# Antibody edits at the surface of a Phyllobacteriaceae transcriptional regulator

The target is a transcriptional regulator from the bacterial family Phyllobacteriaceae, and the chain used here may be just one domain of it. Its site is mostly helical, and the binder is an antibody Fv.

Target sequence: MNISTNILAASDTRDADLAAALGALAHPARISILRHLAQHEACCCRDVVERIDLAQSTVSQHLKVLVSAGLVLYEPQNRRSRYSVNRPVLDRLSRQVGALLTSCCATPA

Starting design: VH: QVQLQQSGPDVVRPGVSVKISCKGSGYTFTSYSMHWVKQSHAKSLEWIGVIYPEYEETKYNQKFKGKAAITVDKSSSTAYLELARLTSEDSAIYYCASAEPGLPMQYWGQGTSVTVSS VL: DIVLTQSPATLSVTPGDSVSLSCRASQTVYSILHWYQQKSHESPRLLIKYASIRESGIPSRFSGSGSGTDFTLSINSVETEDFGMYFCQQDESYPFTFGAGTKLELK

Computed backbone of the complex, before any changes:
Amino acid sequence: MNISTNILAASDTRDADLAAALGALAHPARISILRHLAQHEACCCRDVVERIDLAQSTVSQHLKVLVSAGLVLYEPQNRRSRYSVNRPVLDRLSRQVGALLTSCCATPA
Amino acid sequence: QVQLQQSGPDVVRPGVSVKISCKGSGYTFTSYSMHWVKQSHAKSLEWIGVIYPEYEETKYNQKFKGKAAITVDKSSSTAYLELARLTSEDSAIYYCASAEPGLPMQYWGQGTSVTVSS
Amino acid sequence: DIVLTQSPATLSVTPGDSVSLSCRASQTVYSILHWYQQKSHESPRLLIKYASIRESGIPSRFSGSGSGTDFTLSINSVETEDFGMYFCQQDESYPFTFGAGTKLELK
């Protein structure tokens, strides 16, 4: 409809990606799953279920959300499919969130 | 006190590989990322890549894929940079640098000079 | 790749002068830009992180400012120990990139 709409869509690609990553973290179960995966070598879904007090179908749904957002890697293998954290992406997300919050809390000169 | 101690200088012939070591001490080695940086004689700095030592995840600058391999030995708290099929363009000082999660490269090794001569 | 352009390439000063070093990014890095000092025959030393936060142990005469694409490192009252190279570096996007540096030297 107008130039503002096109510019917003193009300029928001990084903000949209950041928002999607944060949305994927916006659930206590997904925070717990991510913490578990960060402290362990790659795990299958059942290994996560044994450590997280949730039903397997619920854990599987949360893992799909984390994989879709790029925070967790899924490596399908014969009978040994595994999930692991995407550390470079998490490290970059940490820098993005840190920079955002610092700039928002900084006092203008 | 965080320290990164690198291996000594290498003078090598073209086509050979070299492996540079970087031993970390004074911190939990598996908690910080380890980066490698090339400094050419023109003083320009180029990021080669990073390794996360706990599970050895890596990410490379595309420019160095096929040239550089980053590995670690967790039991000795040592990171390695291997450079393959060396040419004169690989002559440089190579630094390791460690970073806490979400922070820039704060701690640097002393650098390792690699000279490729015929 | 994000290109960081530093200017000037060389800055000749007398101790006591106040100076500013510029770093311009080819696209926004927000505030995810850092400054390093490298003296002759030494490894780089982190000075300023996230555009404006001094690293622990860095004298207060060093300060950083800017966001987006334009960044400045300021040195109030240069001391003889400050001569050397200054690099900016971004880690907003992979690969990490550095500017070509500004040499601060005695006039």

The site takes in the stretch from R87 to S103 and, from elsewhere in the target chain, R14, D15, A38 to E41 and the strand residue V85.

The antibody's heavy- and light-chain residues carry the prefixes H: and L:, and residues without a prefix belong to the target. Numbering runs sequentially along each chain and follows no antibody scheme. Each mutant is compared with the parent sequence, meaning the best design up to that point. All structures and statements about binding come from computation, and none has been checked by experiment.

## The heavy-chain loops, CDR-L1 and CDR-L3

The first mutant carries L:D91→Y, at a CDR-L3 aspartate that has no stable contact with the target in the starting design. The edit is predicted to diminish binding greatly, and the antibody can no longer be placed reliably on the target. No lost contact accounts for this. One possibility is that a small, acidic side chain suits a spot near the target's R95 better than a bulky, neutral ring.

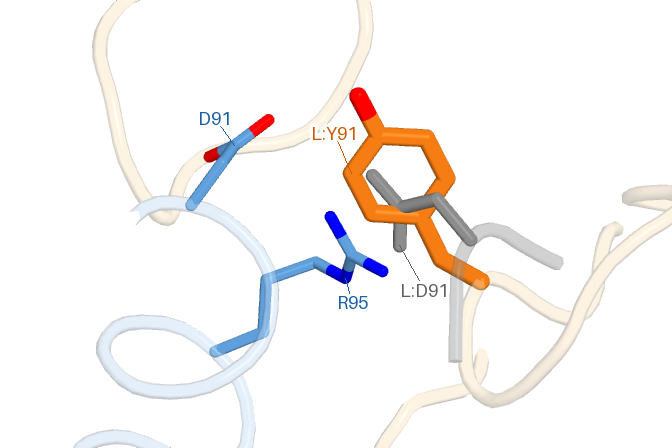
L:D91→Y near the target's D91 and R95, with the old side chain in gray, the new one in orange and target residues in blue. Throughout, dashed lines are the polar contacts of just the one model drawn; a bond that most other predictions lack is treated as absent in the text.

In CDR-H1, H:S33→R lengthens a serine that makes no lasting contact. Predicted affinity stays about the same. The arginine forms a salt bridge with D17 and the antibody shifts, bringing H:Y52 against A16 and both L:S31 and L:I32 against P88. This arrangement appears to be an alternative of similar quality, and the starting design remains the parent sequence.

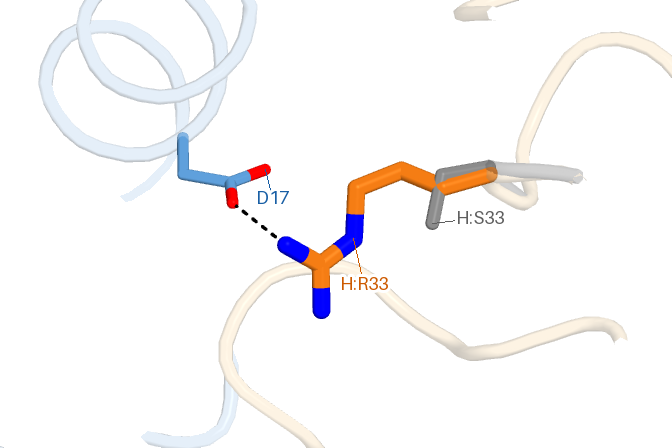
H:S33→R with the target's D17, the old binder overlaid on the new pose.

H:Y55→E puts an acid in place of a CDR-H2 tyrosine, which also lacks a steady partner. Computed binding goes down sharply, and no dependable pose emerges. The contacts offer no explanation, although a negative charge might be unwelcome near E41, or the ring might help shape the loop.

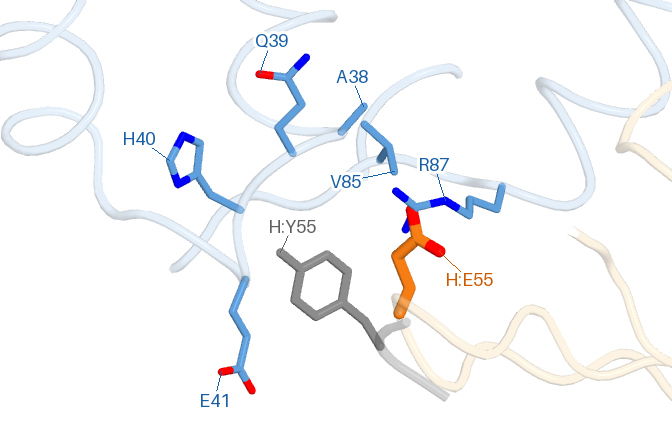
H:Y55→E overlaid on the parent's pose, with the target's A38 to E41, V85 and R87.

Nearby, H:Y52→E makes the same exchange at another tyrosine with no consistent contact at this stage. Predicted affinity is far lower, and the model cannot settle on a complex. Again the contacts leave the result open. The ring may supply shape and nonpolar surface that glutamate cannot match.

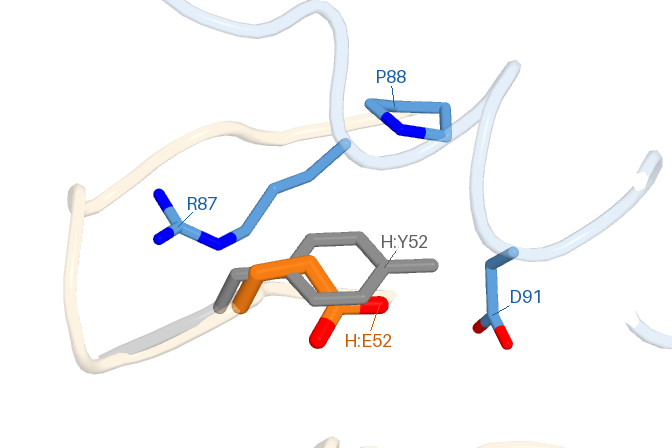
H:Y52→E overlaid on the parent's pose, with the target's R87, P88 and D91.

L:I32→F enlarges a CDR-L1 isoleucine that only grazes R95. This is expected to reduce affinity severely, with no trustworthy placement of the antibody. Both residues are hydrophobic, so the likely difficulty is the size and rigidity of the ring beside the target's helix.

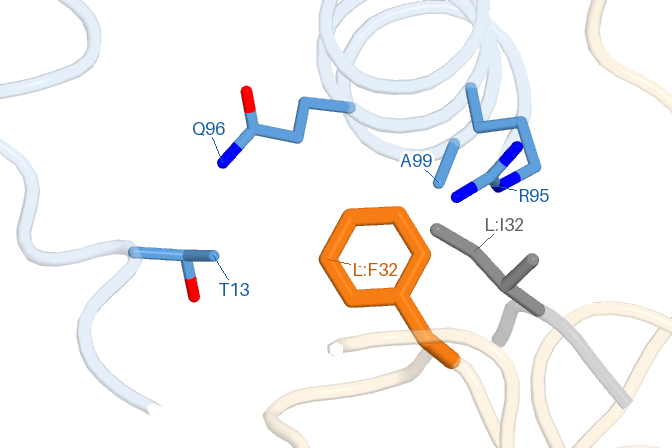
L:I32→F with the target's T13, R95, Q96 and A99.

The CDR-H3 edit H:G102→S adds a side chain to a glycine that has no persistent contact. Computed binding hardly moves. In a shifted pose, the serine rests against V89 and makes a backbone hydrogen bond to R92, while H:Y52 and H:Y55 meet A16 and H:K59 meets T13. The new contacts seem to bring no net advantage, and the edit is not kept.

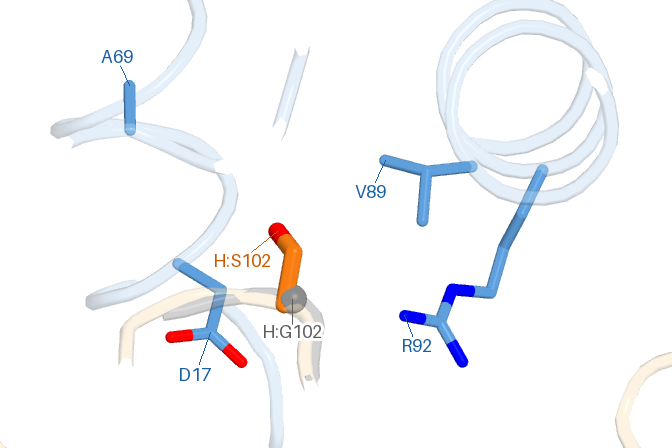
H:G102→S with the target's D17, A69, V89 and R92, the old binder overlaid on the new pose.

## The light-chain face

L:S93→D introduces a negative charge in CDR-L3, where the serine holds no steady contact. Predicted affinity increases. The aspartate lies against R92 and forms a salt bridge with it, the pose shifts, and the neighboring L:E92 gains a hydrogen bond to Q96. A carboxylate is a natural partner for arginine, and this pairing probably helps fix the loop on the helix. The mutant becomes the parent sequence, so later contacts are described from its pose.

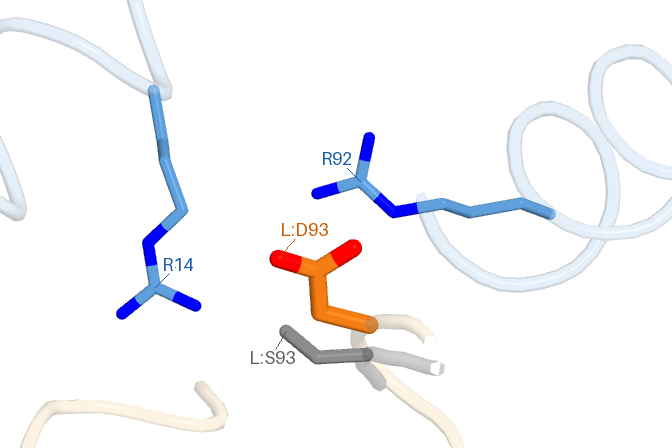
L:S93→D with the target's R14 and R92.

In CDR-L2, L:Y50→E replaces a tyrosine that leans on A99. Predicted affinity is essentially unchanged. The glutamate finds no stable partner, and on the heavy chain H:Y55 trades its packing against Q39 for packing against R87. The tyrosine's contact with A99 apparently adds little overall, and the acid earns nothing in its place. The parent sequence stays as it is.

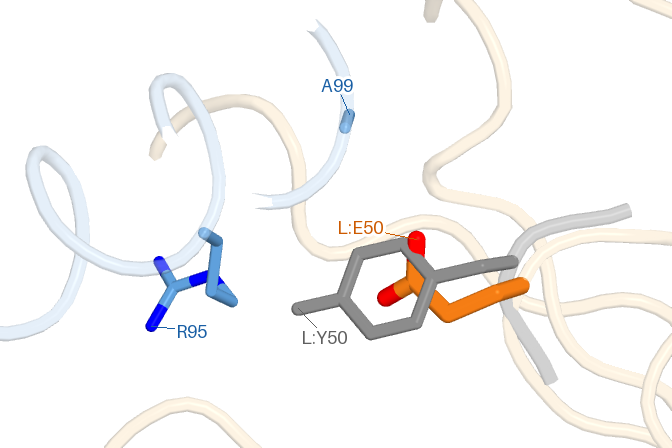
L:Y50→E with the target's R95 and A99.

L:Y30→M removes a CDR-L1 tyrosine that hydrogen-bonds to D15. The edit is expected to leave affinity about where it is. Methionine gives up that bond and nestles against L100, so a nonpolar contact may be making up for a polar one. The edit is set aside.

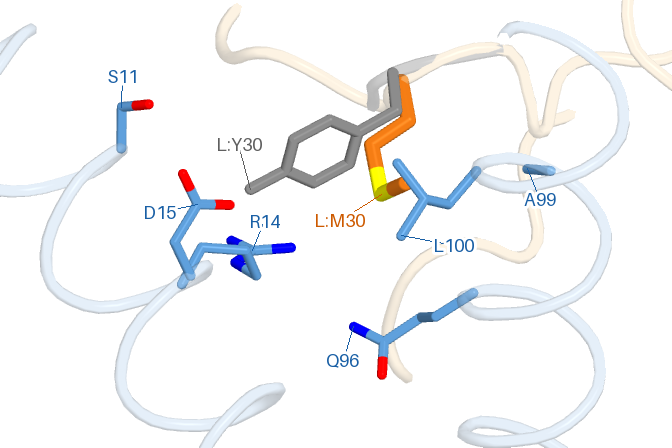
L:Y30→M with the target's S11, R14, D15, Q96, A99 and L100.

Earlier in the same loop, L:Q27→Y changes a glutamine that just brushes R14. Computed binding holds level. The ring lies against A10 and R14, and H:Y55 picks up a contact with R87. Added surface at this edge of the interface seems to count for little, and the parent sequence keeps its glutamine.

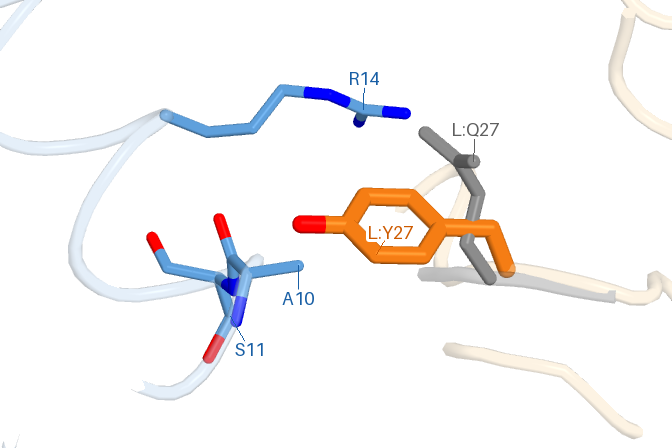
L:Q27→Y with the target's A10, S11 and R14.

L:Y30→R returns to the tyrosine that makes a hydrogen bond to D15, this time with a positive charge. Predicted affinity shows no real change. The arginine forms a salt bridge with D15, lies along R14 and hydrogen-bonds to its backbone. The cost of taking these charges out of water, or of sitting beside another arginine, may cancel the benefit. Tyrosine stays, at a position that evidently accepts quite different side chains.

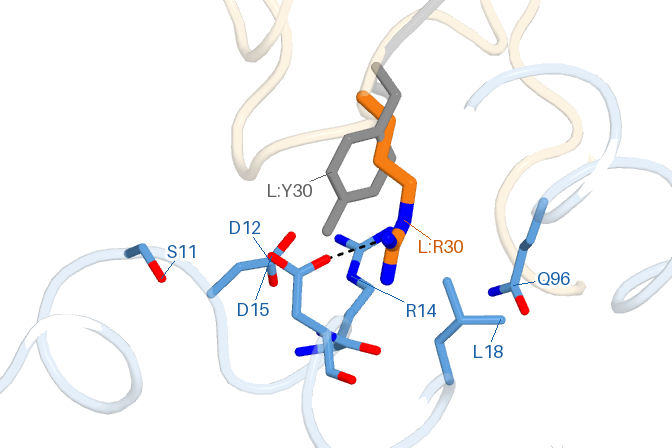
L:Y30→R with the target's S11, D12, R14, D15, L18 and Q96.

With L:I32→E, a charge replaces an isoleucine that now sits against R95, Q96 and A99. Predicted affinity decreases steeply, and no credible pose is found. Although R95 is close, this spot probably presents mainly the methyl group of A99 and the hydrocarbon stems of the longer side chains, a poor setting for a carboxylate. Together with the phenylalanine result, this suggests that both polarity and shape matter here.

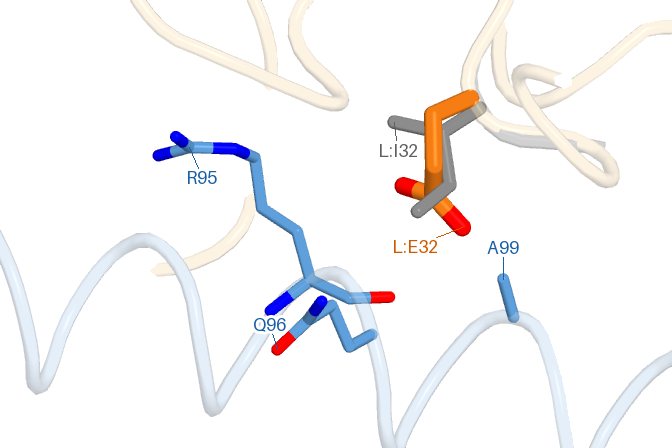
L:I32→E overlaid on the parent's pose, with the target's R95, Q96 and A99.

L:Y50→I swaps the tyrosine resting on A99 for a smaller, branched side chain. The edit is predicted to boost binding. Isoleucine keeps the contact with A99, while L:I32 loses its packing against R95, so the contacts alone do not explain the gain. A compact nonpolar group may fit beside the alanine more comfortably than either a large ring or a glutamate. The edit joins L:S93→D in the parent sequence.

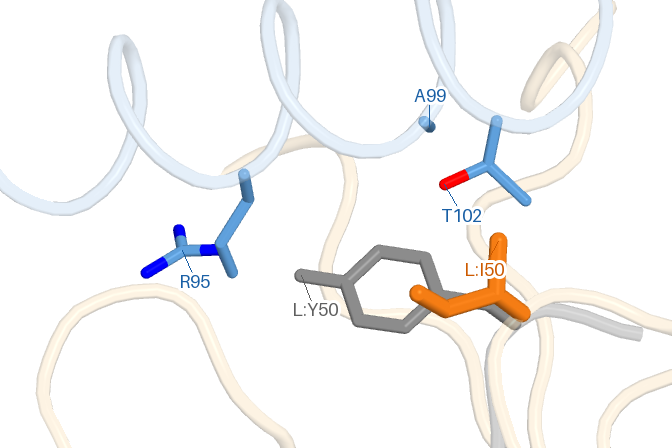
L:Y50→I with the target's R95, A99 and T102.

## CDR-H2 and CDR-L1 along the helix

H:Y52→E is now made in the updated parent sequence, where the tyrosine covers R87, P88 and D91 and hydrogen-bonds to the last of these. Computed binding goes down by a wide margin, and the complex has no reliable pose. Glutamate lacks the flat surface for this packing and would bring a negative charge close to the target's D91. The light-chain edits do not make the substitution tolerable.

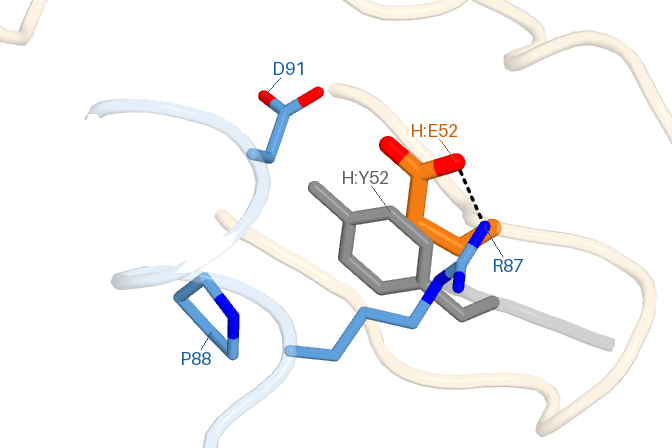
H:Y52→E with the target's R87, P88 and D91.

In CDR-L1, L:S31→I puts a hydrophobic residue where serine makes only glancing contact with S103. Predicted affinity is much the same. The isoleucine settles against A99 and T102, but L:I50 loses its contact with A99 and L:Y94 its hydrogen bond to R95. The two isoleucines may be competing for one small patch. The serine is retained.

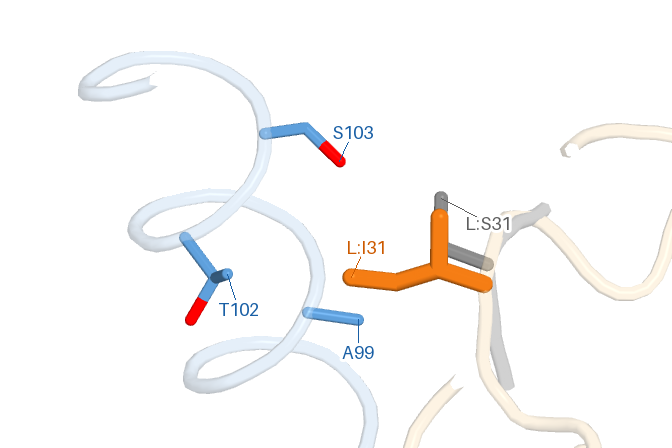
L:S31→I with the target's A99, T102 and S103.

H:Y52→R tries the opposite charge at the tyrosine that spans R87, P88 and the target's D91. It is expected to reduce affinity markedly. The antibody adopts a different pose, in which the arginine has no lasting contact. A salt bridge with D91 might have seemed plausible, but none forms. Since both charges fare badly, loss of the tyrosine itself is the more likely cause.

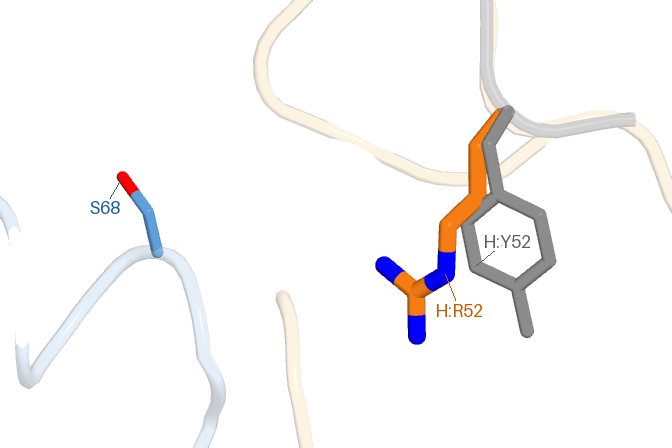
H:Y52→R with the target's S68, the old binder overlaid on the new pose.

H:Y52→L offers an uncharged, hydrophobic replacement for the same ring, with its packing against R87, P88 and D91 and its hydrogen bond. Predicted affinity is much lower, and no convincing placement results. Hydrophobicity alone therefore seems insufficient. The position probably needs the aromatic face, the hydroxyl or both, which these mutants cannot tell apart.

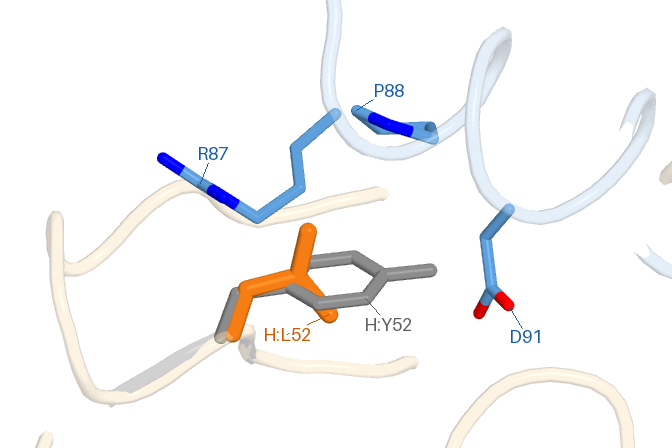
H:Y52→L overlaid on the parent's pose, with the target's R87, P88 and D91.

L:I32→L moves the branch point of the side chain that lies against Q96 and A99. Computed binding is about unchanged. Leucine keeps both contacts and also reaches R95, while L:Y94 loses its hydrogen bond to that arginine. Set beside phenylalanine and glutamate, it points to a preference for a medium-sized aliphatic residue. The parent sequence keeps isoleucine.

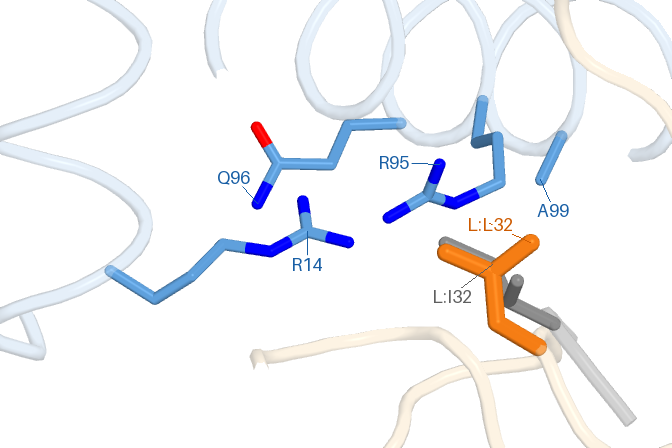
L:I32→L with the target's R14, R95, Q96 and A99.

## The interface as a whole

The best design is L:S93→D + L:Y50→I. Its predicted affinity is far higher than that of the starting design, though the modelled interface carries only moderate confidence.

Final sequence: VH: QVQLQQSGPDVVRPGVSVKISCKGSGYTFTSYSMHWVKQSHAKSLEWIGVIYPEYEETKYNQKFKGKAAITVDKSSSTAYLELARLTSEDSAIYYCASAEPGLPMQYWGQGTSVTVSS VL: DIVLTQSPATLSVTPGDSVSLSCRASQTVYSILHWYQQKSHESPRLLIKIASIRESGIPSRFSGSGSGTDFTLSINSVETEDFGMYFCQQDEDYPFTFGAGTKLELK

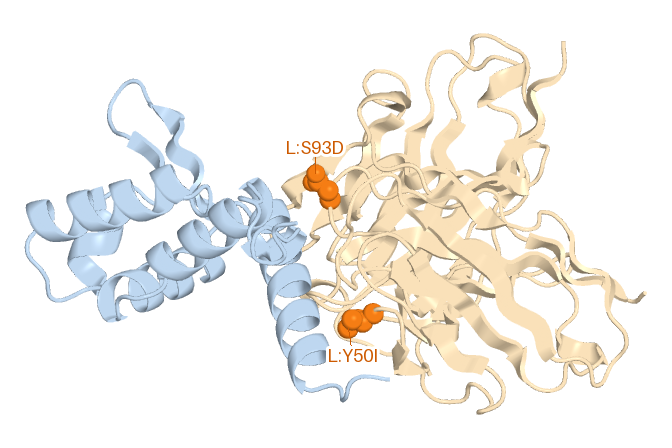
The final complex, with the target in pale blue, the binder in pale orange and the side chains that differ from the start as orange spheres.

The predictions favor an acidic CDR-L3 facing the target's arginines. L:D91 forms a salt bridge with R95, L:E92 with R14 and R92, and L:D93 with R92, while L:Y94 and L:F96 add aromatic packing along the same helix. Of these, the acid at L:93 is supported by a direct gain, and L:D91 by the large predicted loss when it becomes tyrosine in the starting design. The others are inferred from contacts alone.

On the heavy chain, the predictions favor tyrosine at H:52, over R87, P88 and the target's D91, where glutamate, arginine and leucine are all to be avoided. H:Y55 lies against Q39 to E41, and glutamate is disfavored there in the starting design. H:E57 pairs with R87, though no mutant tests it.

Around A99, modest aliphatic side chains do best: isoleucine at L:50, and isoleucine or leucine at L:32, which takes neither phenylalanine nor glutamate. L:27, L:30 and L:31 tolerate the edits tried, but their new contacts bring no predicted gain. Overall, the modelled target prefers carboxylates that actually reach its arginines, a tyrosine beside P88 and compact nonpolar packing against A99.